# Mutations in a minibinder against a Xanthomonas DUF4097 protein

The target is a DUF4097 family beta strand repeat-containing protein from Xanthomonas, possibly a single domain of it.

Target sequence: MSSGRMTLGTVSGQLNAPAGASGLVAVESVSGDIRLDAGQVSQLRAQSVSGATALTVAWLAPGGSIAAESVSGTMTLGVPRNLSAALDVDVFSGDIRSVAGNVERREYGPGKHLKATLGAGNGDVKLESHSGSVRIDYTN

Starting binder: SHFDVLIRLGERLVKENAEKFRALAELWAAYMQGDEGVAAKIEAAEDELVKRLMAEVGKEIGPVSPDEYRHLQKMARLLVRLVGRALAREILAQ

Predicted starting complex, target first:
């Protein structure tokens, strides 16, 4: 089990991580866009103040996690069809769109929520945005 | 929008409190190099800056619901942390 550790950060401009970054991957941006096409991750974290966040993963380890937070901007997560994870999405202002798994939406309280179980639910995916839409797609 | 206010006032906070953000960045740099003993100092420094930012946001937008306040506070904390960590990386790159 060789795991890499990668933490990338930018103050401004576009952050492009190497394709296939694996293991424990963290990216941070104060302003500007994040684009990360990750490989086999055990932990993926993305945090942004402003700008778009576009993430894909090839595989999530059992018990692994994907966590993304954004103050402002759109957020897109692409996952393989066989992803196994509990999905938890919160948006205060904006929309949630998902083509993956069975989606439940709640209509009370501030913002929008989506919870779903993908596959066996072995890992966790948590996406949180204050302003901006969140989209979850298959990577096919 | 309240999010635009938060970001704009955050940028002003960084400019007007440059010495405090530099101090926070030095703590983060030490932490990143393995000094886990500074974690409580980081938390306290971040808390102070978050309180300042939330006070400025409140002056501009007025009272908000408890749920919106919690969301704004979460976002303020994220802003302060990421700016501090970005400055820390600049320190370590030298």
């Amino acid at each position: 089990m060789s795991s890499g550790r990668m933490t990338l950060g930018t103050v401004s401009g576009q952050l492009n991580a190497p394709a296939g970054a694996s293991g424990l991957v963290a990216v941070e941006s104060v302003s500007g866009d994040i684009r990360l096409d990750a490989g086999q991750v055990s932990q993926l974290r993305a945090q942004s103040v402003s700008g778009a966040t576009a993430l894909t993963v090839a595989w999530l380890a059992p018990g692994g996690s994907i966590a993304a937070e954004s103050v402002s901007g759109t957020m897109t997560l692409g996952v393989p069809r066989n992803l196994s994870a509990a999905l938890d999405v919160d948006v205060f202002s904006g929309d949630i769109r998902s083509v993956a798994g069975n989606v439940e939406r709640r209509e009370y309280g501030p913002g929008k929520h989506l919870k779903a179980t993908l596959g066996a639910g072995n890992g966790d995916v948590k996406l949180e945005s204050h302003s901006g839409s969140v989209r979850i797609d298959y990577t096919n | 929008s309240h999010f635009d206010v938060l970001i704009r006032l955050g940028e002003r906070l960084v400019k007007e409190n440059a010495e405090k953000f530099r101090a926070l960045a030095e703590l983060w740099a030490a932490y990143m190099q393995g000094d886990e003993g500074v974690a409580a100092k980081i938390e306290a420094a971040e808390d102070e800056l978050v309180k300042r930012l939330m006070a400025e946001v409140g002056k501009e937008i007025g009272p908000v619901s408890p749920d919106e306040y919690r969301h704004l506070q979460k976002m303020a904390r994220l802003l302060v942390r990421l700016v501090g960590r970005a400055l820390a990386r600049e320190i370590l790159a030298q």

All structures and binding effects described here are computational predictions, and none is measured experimentally.

## 1. L82->M

Binder L82, in helix 4, rests against target E28, Q47, S48 and V49. The predicted outcome of L82->M for engagement of the target is a large loss. The mutant has no reliably modelled placement, so its contacts cannot be read. Leucine's branched tip may fit this patch better than a flexible methionine.

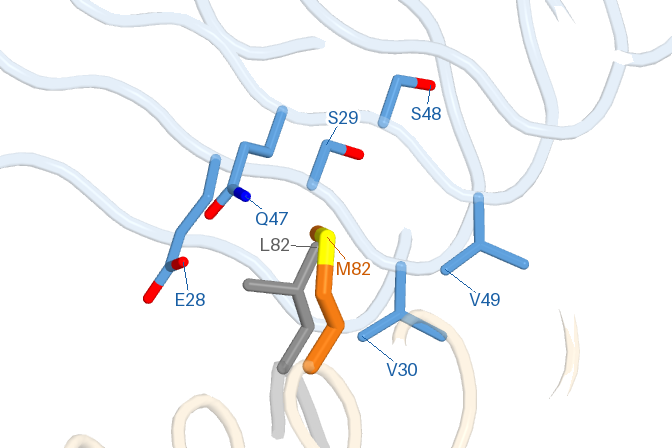
L82->M near target E28, Q47, S48 and V49, with the old side chain gray, the new one orange and target residues blue. Each close-up shows one of several predicted models, with close polar atoms joined by dashes; some don't hold up in repeat predictions, and the text doesn't count them.

## 2. I7->M

Binder I7, in helix 1, contacts target V71. The computed binding call for I7->M is essentially no change, and the starting design is retained. M7 meets target V49 instead, while binder F3 loses target H130. Exchanging one hydrophobic contact for another appears tolerable here.

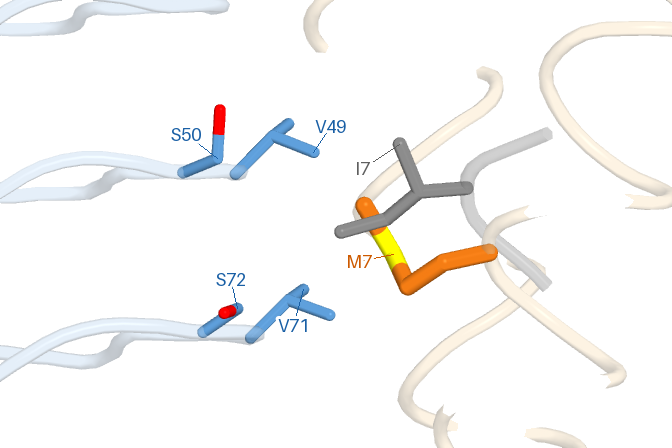
I7->M near target V49 and V71.

## 3. A86->M

Binder A86, in helix 4, lies against target V11. For binding to the target, A86->M is predicted to be detrimental. M86 reaches target G9, T10, V11, E28 and V30, but binder R89 loses its packing with G9. The larger side chain may crowd its neighbour.

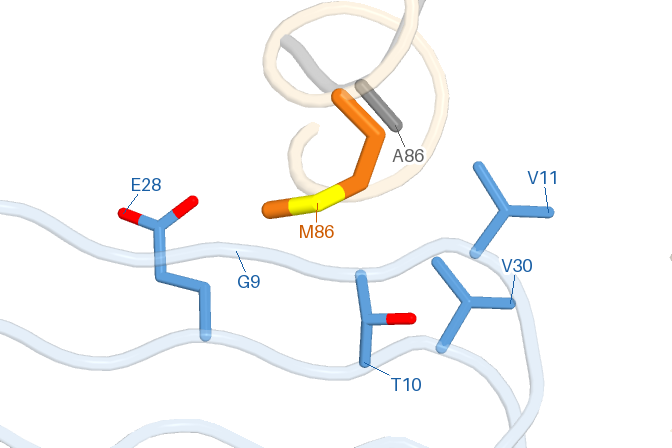
A86->M near target G9, T10, V11, E28 and V30.

## 4. R89->T

Binder R89, in helix 4, contacts target G9 and forms a salt bridge with target E28. The computed verdict on R89->T is a loss. T89 only grazes G9, and binder E68 loses target F92. Threonine probably lacks the reach and charge needed to pair with E28.

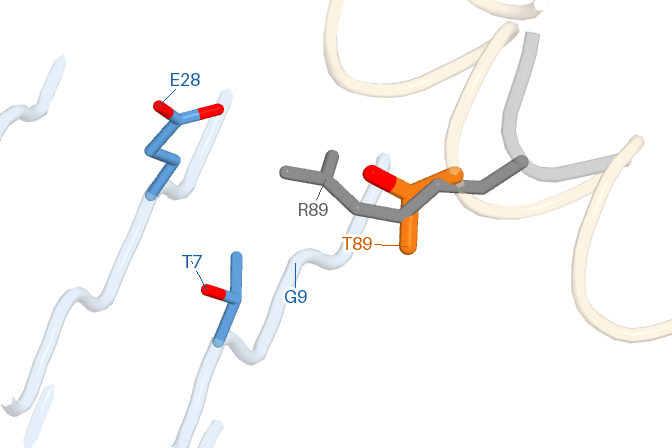
R89->T near target G9 and E28.

## 5. R85->P

Binder R85, a helical turn before R89, lies against target E28 and also forms a salt bridge with it. Upon R85->P, the complex is predicted to form much less readily. No dependable binding arrangement emerges. Proline removes the charge and can distort a helix, which this particular sequence may be unable to absorb.

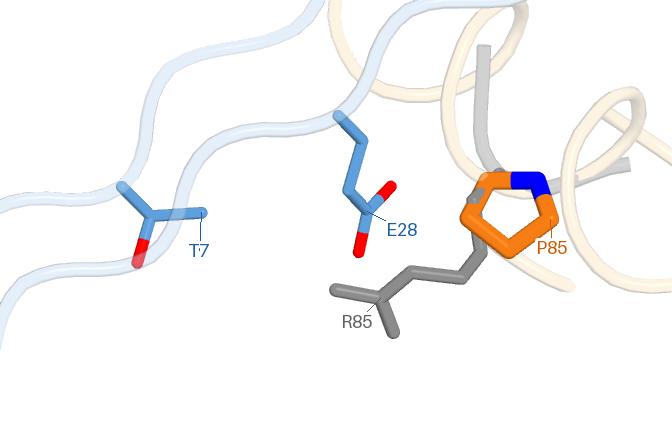
R85->P near target T7 and E28.

## 6. R85->N

R85->N replaces the same partner of target E28 with a short, neutral amide. With this mutation, the target is expected to find the binder a looser partner. N85 scarcely reaches E28, and binder F3, I7 and R89 lose packing with target H130, V71 and G9, respectively. The missing salt bridge may contribute, although the changes extend well beyond it.

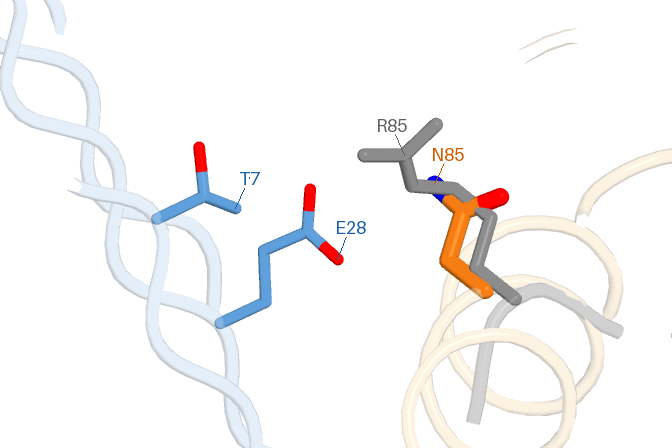
R85->N near target T7 and E28.

## 7. L82->I

L82->I moves the branch point of the binder side chain that covers target E28, Q47, S48 and V49. The predicted outcome for engagement of the target is a loss. I82 keeps Q47 and V49 and adds target V30, but gives up E28 and S48, while binder F3 loses target F92. Together with the methionine result, this suggests that shape matters beyond hydrophobicity.

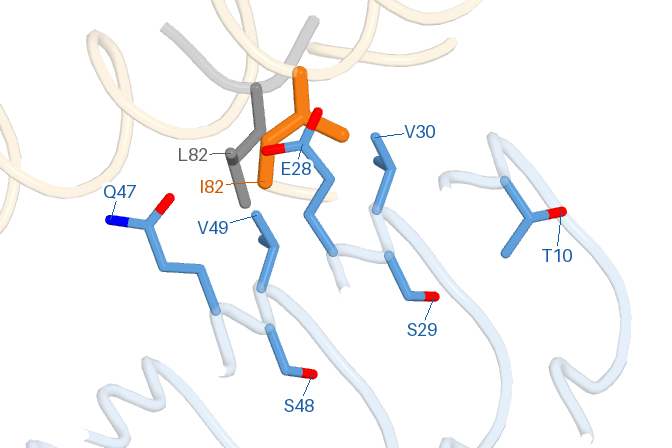
L82->I near target E28, V30, Q47, S48 and V49.

## 8. L72->Q

Binder L72, in helix 4, has no persistent contact with the target. The computed binding call for L72->Q is a gain, and this becomes the best design so far. Q72 merely brushes target H130, but binder H71 gains a hydrogen bond to H130, and binder K74 and M75 now pack against target E128. The benefit is probably indirect, arising through these neighbours.

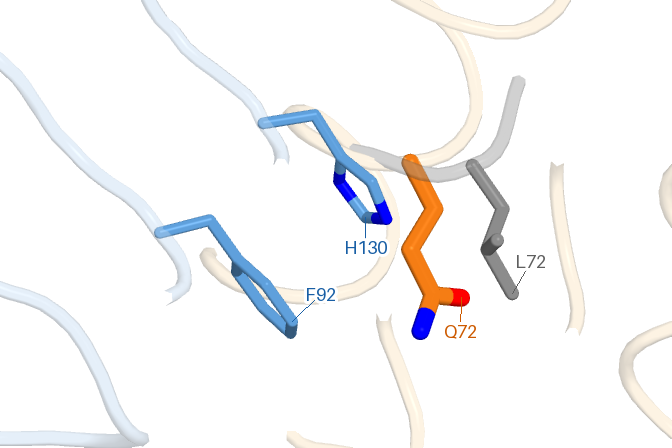
L72->Q near target F92 and H130.

## 9. M75->T

In the best design so far, binder M75 of helix 4 contacts target V71, E128 and H130. For binding to the target, M75->T is predicted to be strongly detrimental. T75 retains only V71, and the binder shifts position. Binder F3 gains target S72, but I7 loses target V71 and S72, and E68 loses target F92. Threonine's branching close to the backbone may sit poorly here.

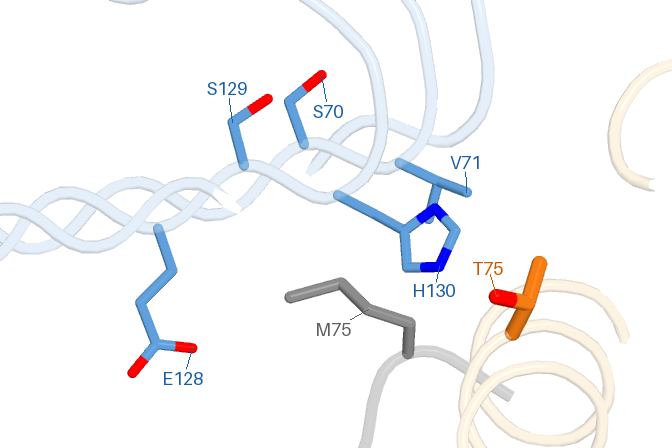
M75->T near target V71, E128 and H130.

## 10. M75->S

M75->S puts a small, unbranched side chain at the same binder position, facing target V71, E128 and H130. The computed verdict is a large gain, and the best design so far now carries Q72 and S75.

S75 also retains only V71, but binder D4 gains a hydrogen bond to target S72, F3 gains target V71, and K74 gains target H130. Packing is lost between binder I7, K74 and E90 and target S72, E128 and V11, respectively. Serine may let both helices settle against the target in a way that threonine's extra methyl group prevents.

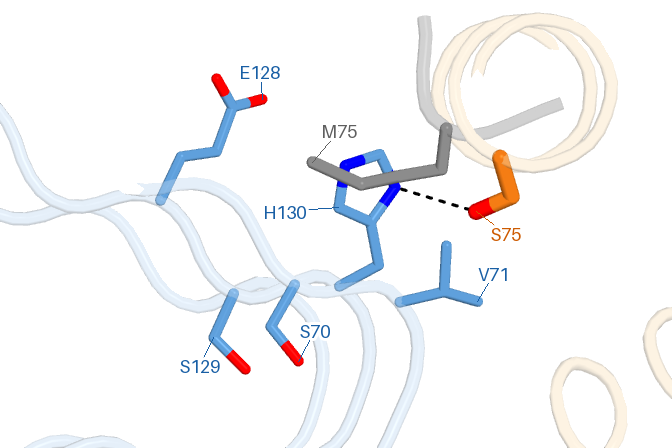
M75->S near target V71, E128 and H130.

## 11. R85->P

R85->P is now made alongside Q72 and S75, again removing the binder arginine paired with target E28. Upon this mutation, the complex is predicted to form about as readily, and R85 is kept. P85 hardly contacts E28, and binder L82 loses target V49. These contacts do not explain the contrast with design 5, though the reworked interface elsewhere may compensate.

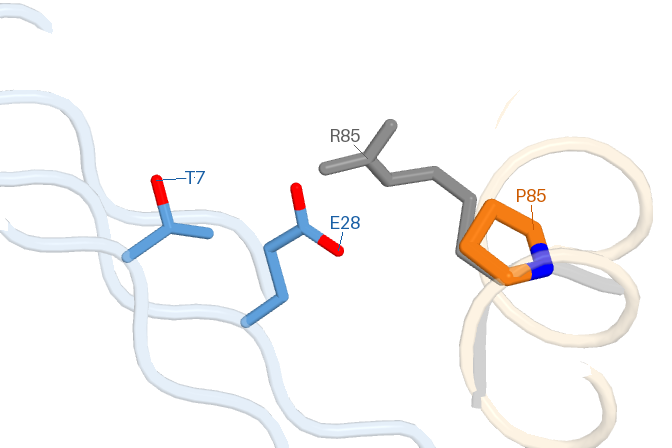
R85->P near target T7 and E28.

## 12. S75->W

Binder S75 touches target V71 in the best design so far. If S75->W is introduced, the target is expected to find the binder a much looser partner. W75 spreads over target E69, S70, V71, E128, S129 and H130, and binder I7 regains target S72. However, binder F3 loses V71 and H130, and D4 loses its hydrogen bond to S72. The bulky ring probably displaces helix 1 from its preferred seat.

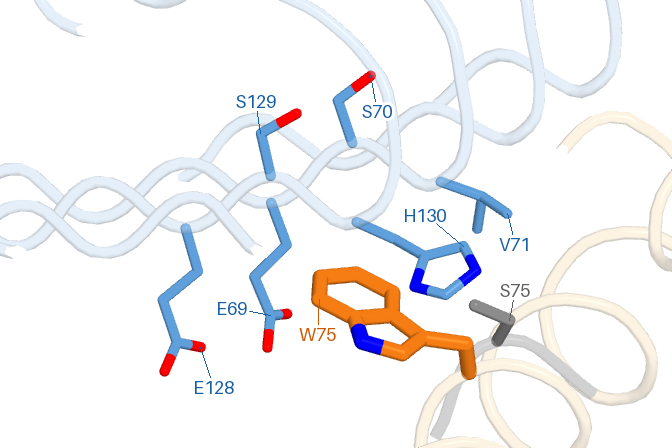
S75->W near target E69, S70, V71, E128, S129 and H130.

## 13. S1->N

Binder S1, in the N-terminal loop, makes only marginal contact with target S131. The predicted outcome of S1->N for engagement of the target is an improvement, so N1 joins Q72 and S75 in the best design so far. N1 forms a hydrogen bond with S131, probably because its amide reaches farther than serine's hydroxyl.

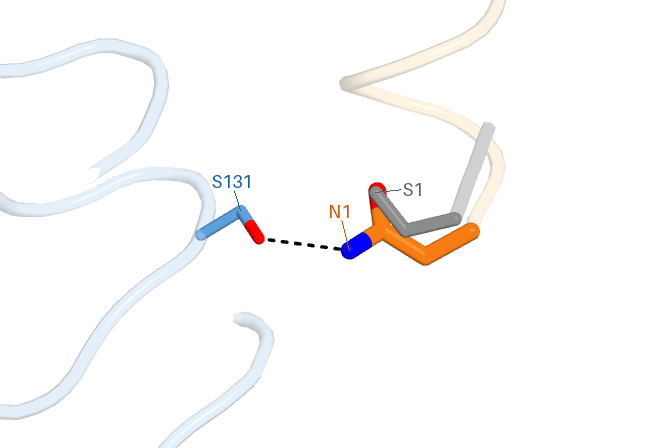
S1->N near target S131.

## 14. R89->K

Binder R89 still contacts target G9 and pairs with target E28. The computed binding call for R89->K is no appreciable change, and arginine stays. K89 preserves the salt bridge without the G9 packing, and binder R85 is no longer close to the like-charged target R45. Set against threonine, this suggests that a long, positive side chain is the main requirement.

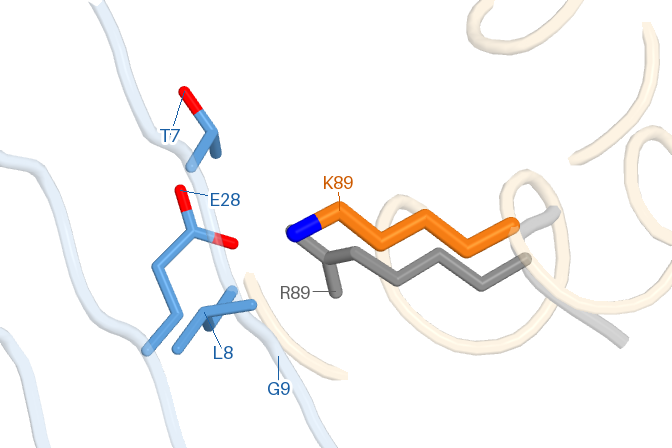
R89->K near target G9 and E28.

## 15. R85->Q

Binder R85 pairs with target E28 but also sits near the positive target R45. For binding to the target, R85->Q is predicted to be detrimental. Q85 makes only glancing contact with E28. As with asparagine, losing the salt bridge may be costly, but the tolerated proline in design 11 shows that this is not a complete explanation.

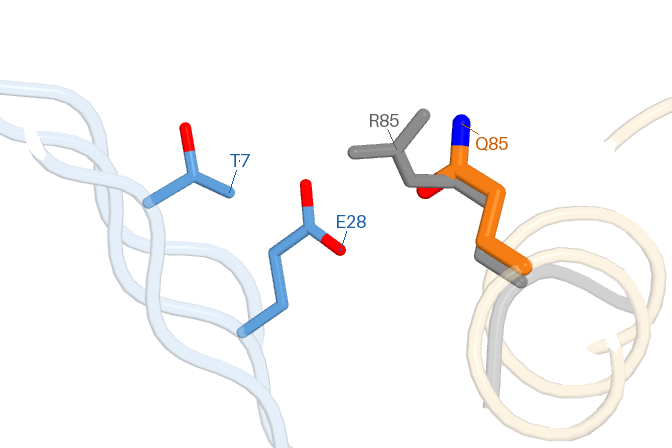
R85->Q near target T7 and E28.

## 16. D67->E

Binder D67, in helix 4, lightly touches target F92, R106 and Y108. The computed verdict on D67->E is neutral, and aspartate is retained. The longer E67 lies against F92 and R106 and forms a salt bridge with R106. These new contacts bring no clear predicted benefit, perhaps because of the cost of ordering flexible side chains.

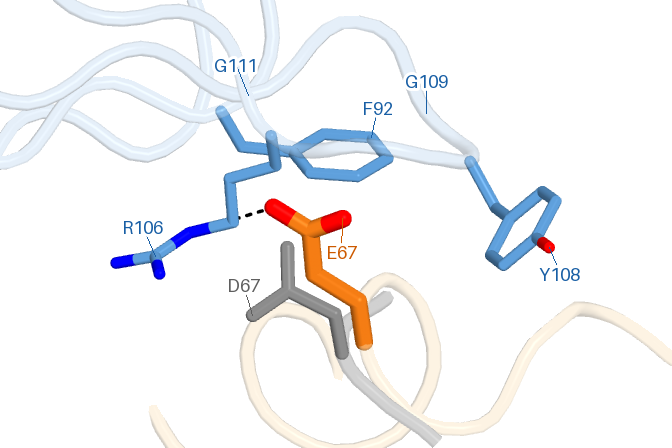
D67->E near target F92, R106 and Y108.

## 17. I7->S

Binder I7 now contacts both target V49 and V71. Upon I7->S, the complex is predicted to form much less readily. S7 hydrogen-bonds to target S72, and binder F3, S75 and E90 gain contacts with target S93, H130 and V11, respectively. However, F3 loses V71 and H130, and binder N1 loses its bond to target S131. Unlike methionine, serine probably offers too little hydrophobic surface to anchor helix 1.

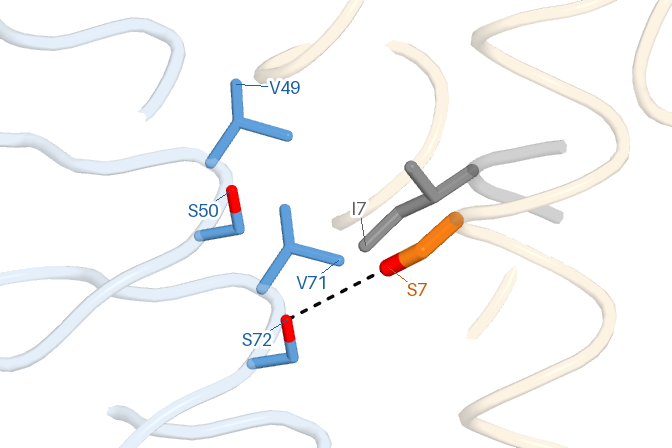
I7->S near target V49, V71 and S72.

## Final design and target preferences

The best design overall is design 13, carrying S1->N, L72->Q and M75->S. It is predicted to bind far better than the starting design, with a confidently modelled interface.

Final binder: NHFDVLIRLGERLVKENAEKFRALAELWAAYMQGDEGVAAKIEAAEDELVKRLMAEVGKEIGPVSPDEYRHQQKSARLLVRLVGRALAREILAQ

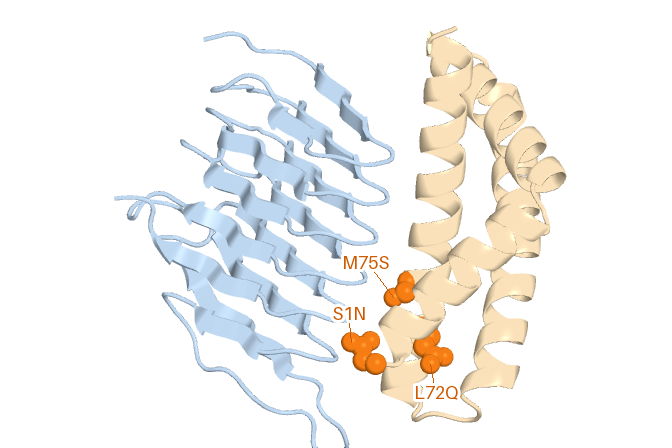
The whole final complex, with the target pale blue, the binder pale orange and side chains that differ from the start as orange spheres.

The predictions favor hydrophobic cover for target V30, V49, V71 and F92, supplied by binder F3 and I7 on helix 1 and L78, L79, L82 and V83 on helix 4. Of these, only positions 7 and 82 are varied. Position 7 accepts isoleucine or methionine, and position 82 prefers leucine to either.

Around this core, the predictions favor asparagine at binder position 1, glutamine at 72 and a small serine at 75. These accompany hydrogen bonds from binder N1, D4 and H71 to target S131, S72 and H130, respectively, while binder K74 pairs with target E128. Target E28 is best served by arginine or lysine at binder position 89 and arginine at 85.

The changes to avoid in the binder are serine at 7, threonine or tryptophan at 75, methionine in place of the small A86, threonine at 89 and neutral amides at 85. Proline at 85 is tolerated in only one background. Extra contacts made by a single side chain are a poor guide to predicted binding, especially when its neighbours lose theirs.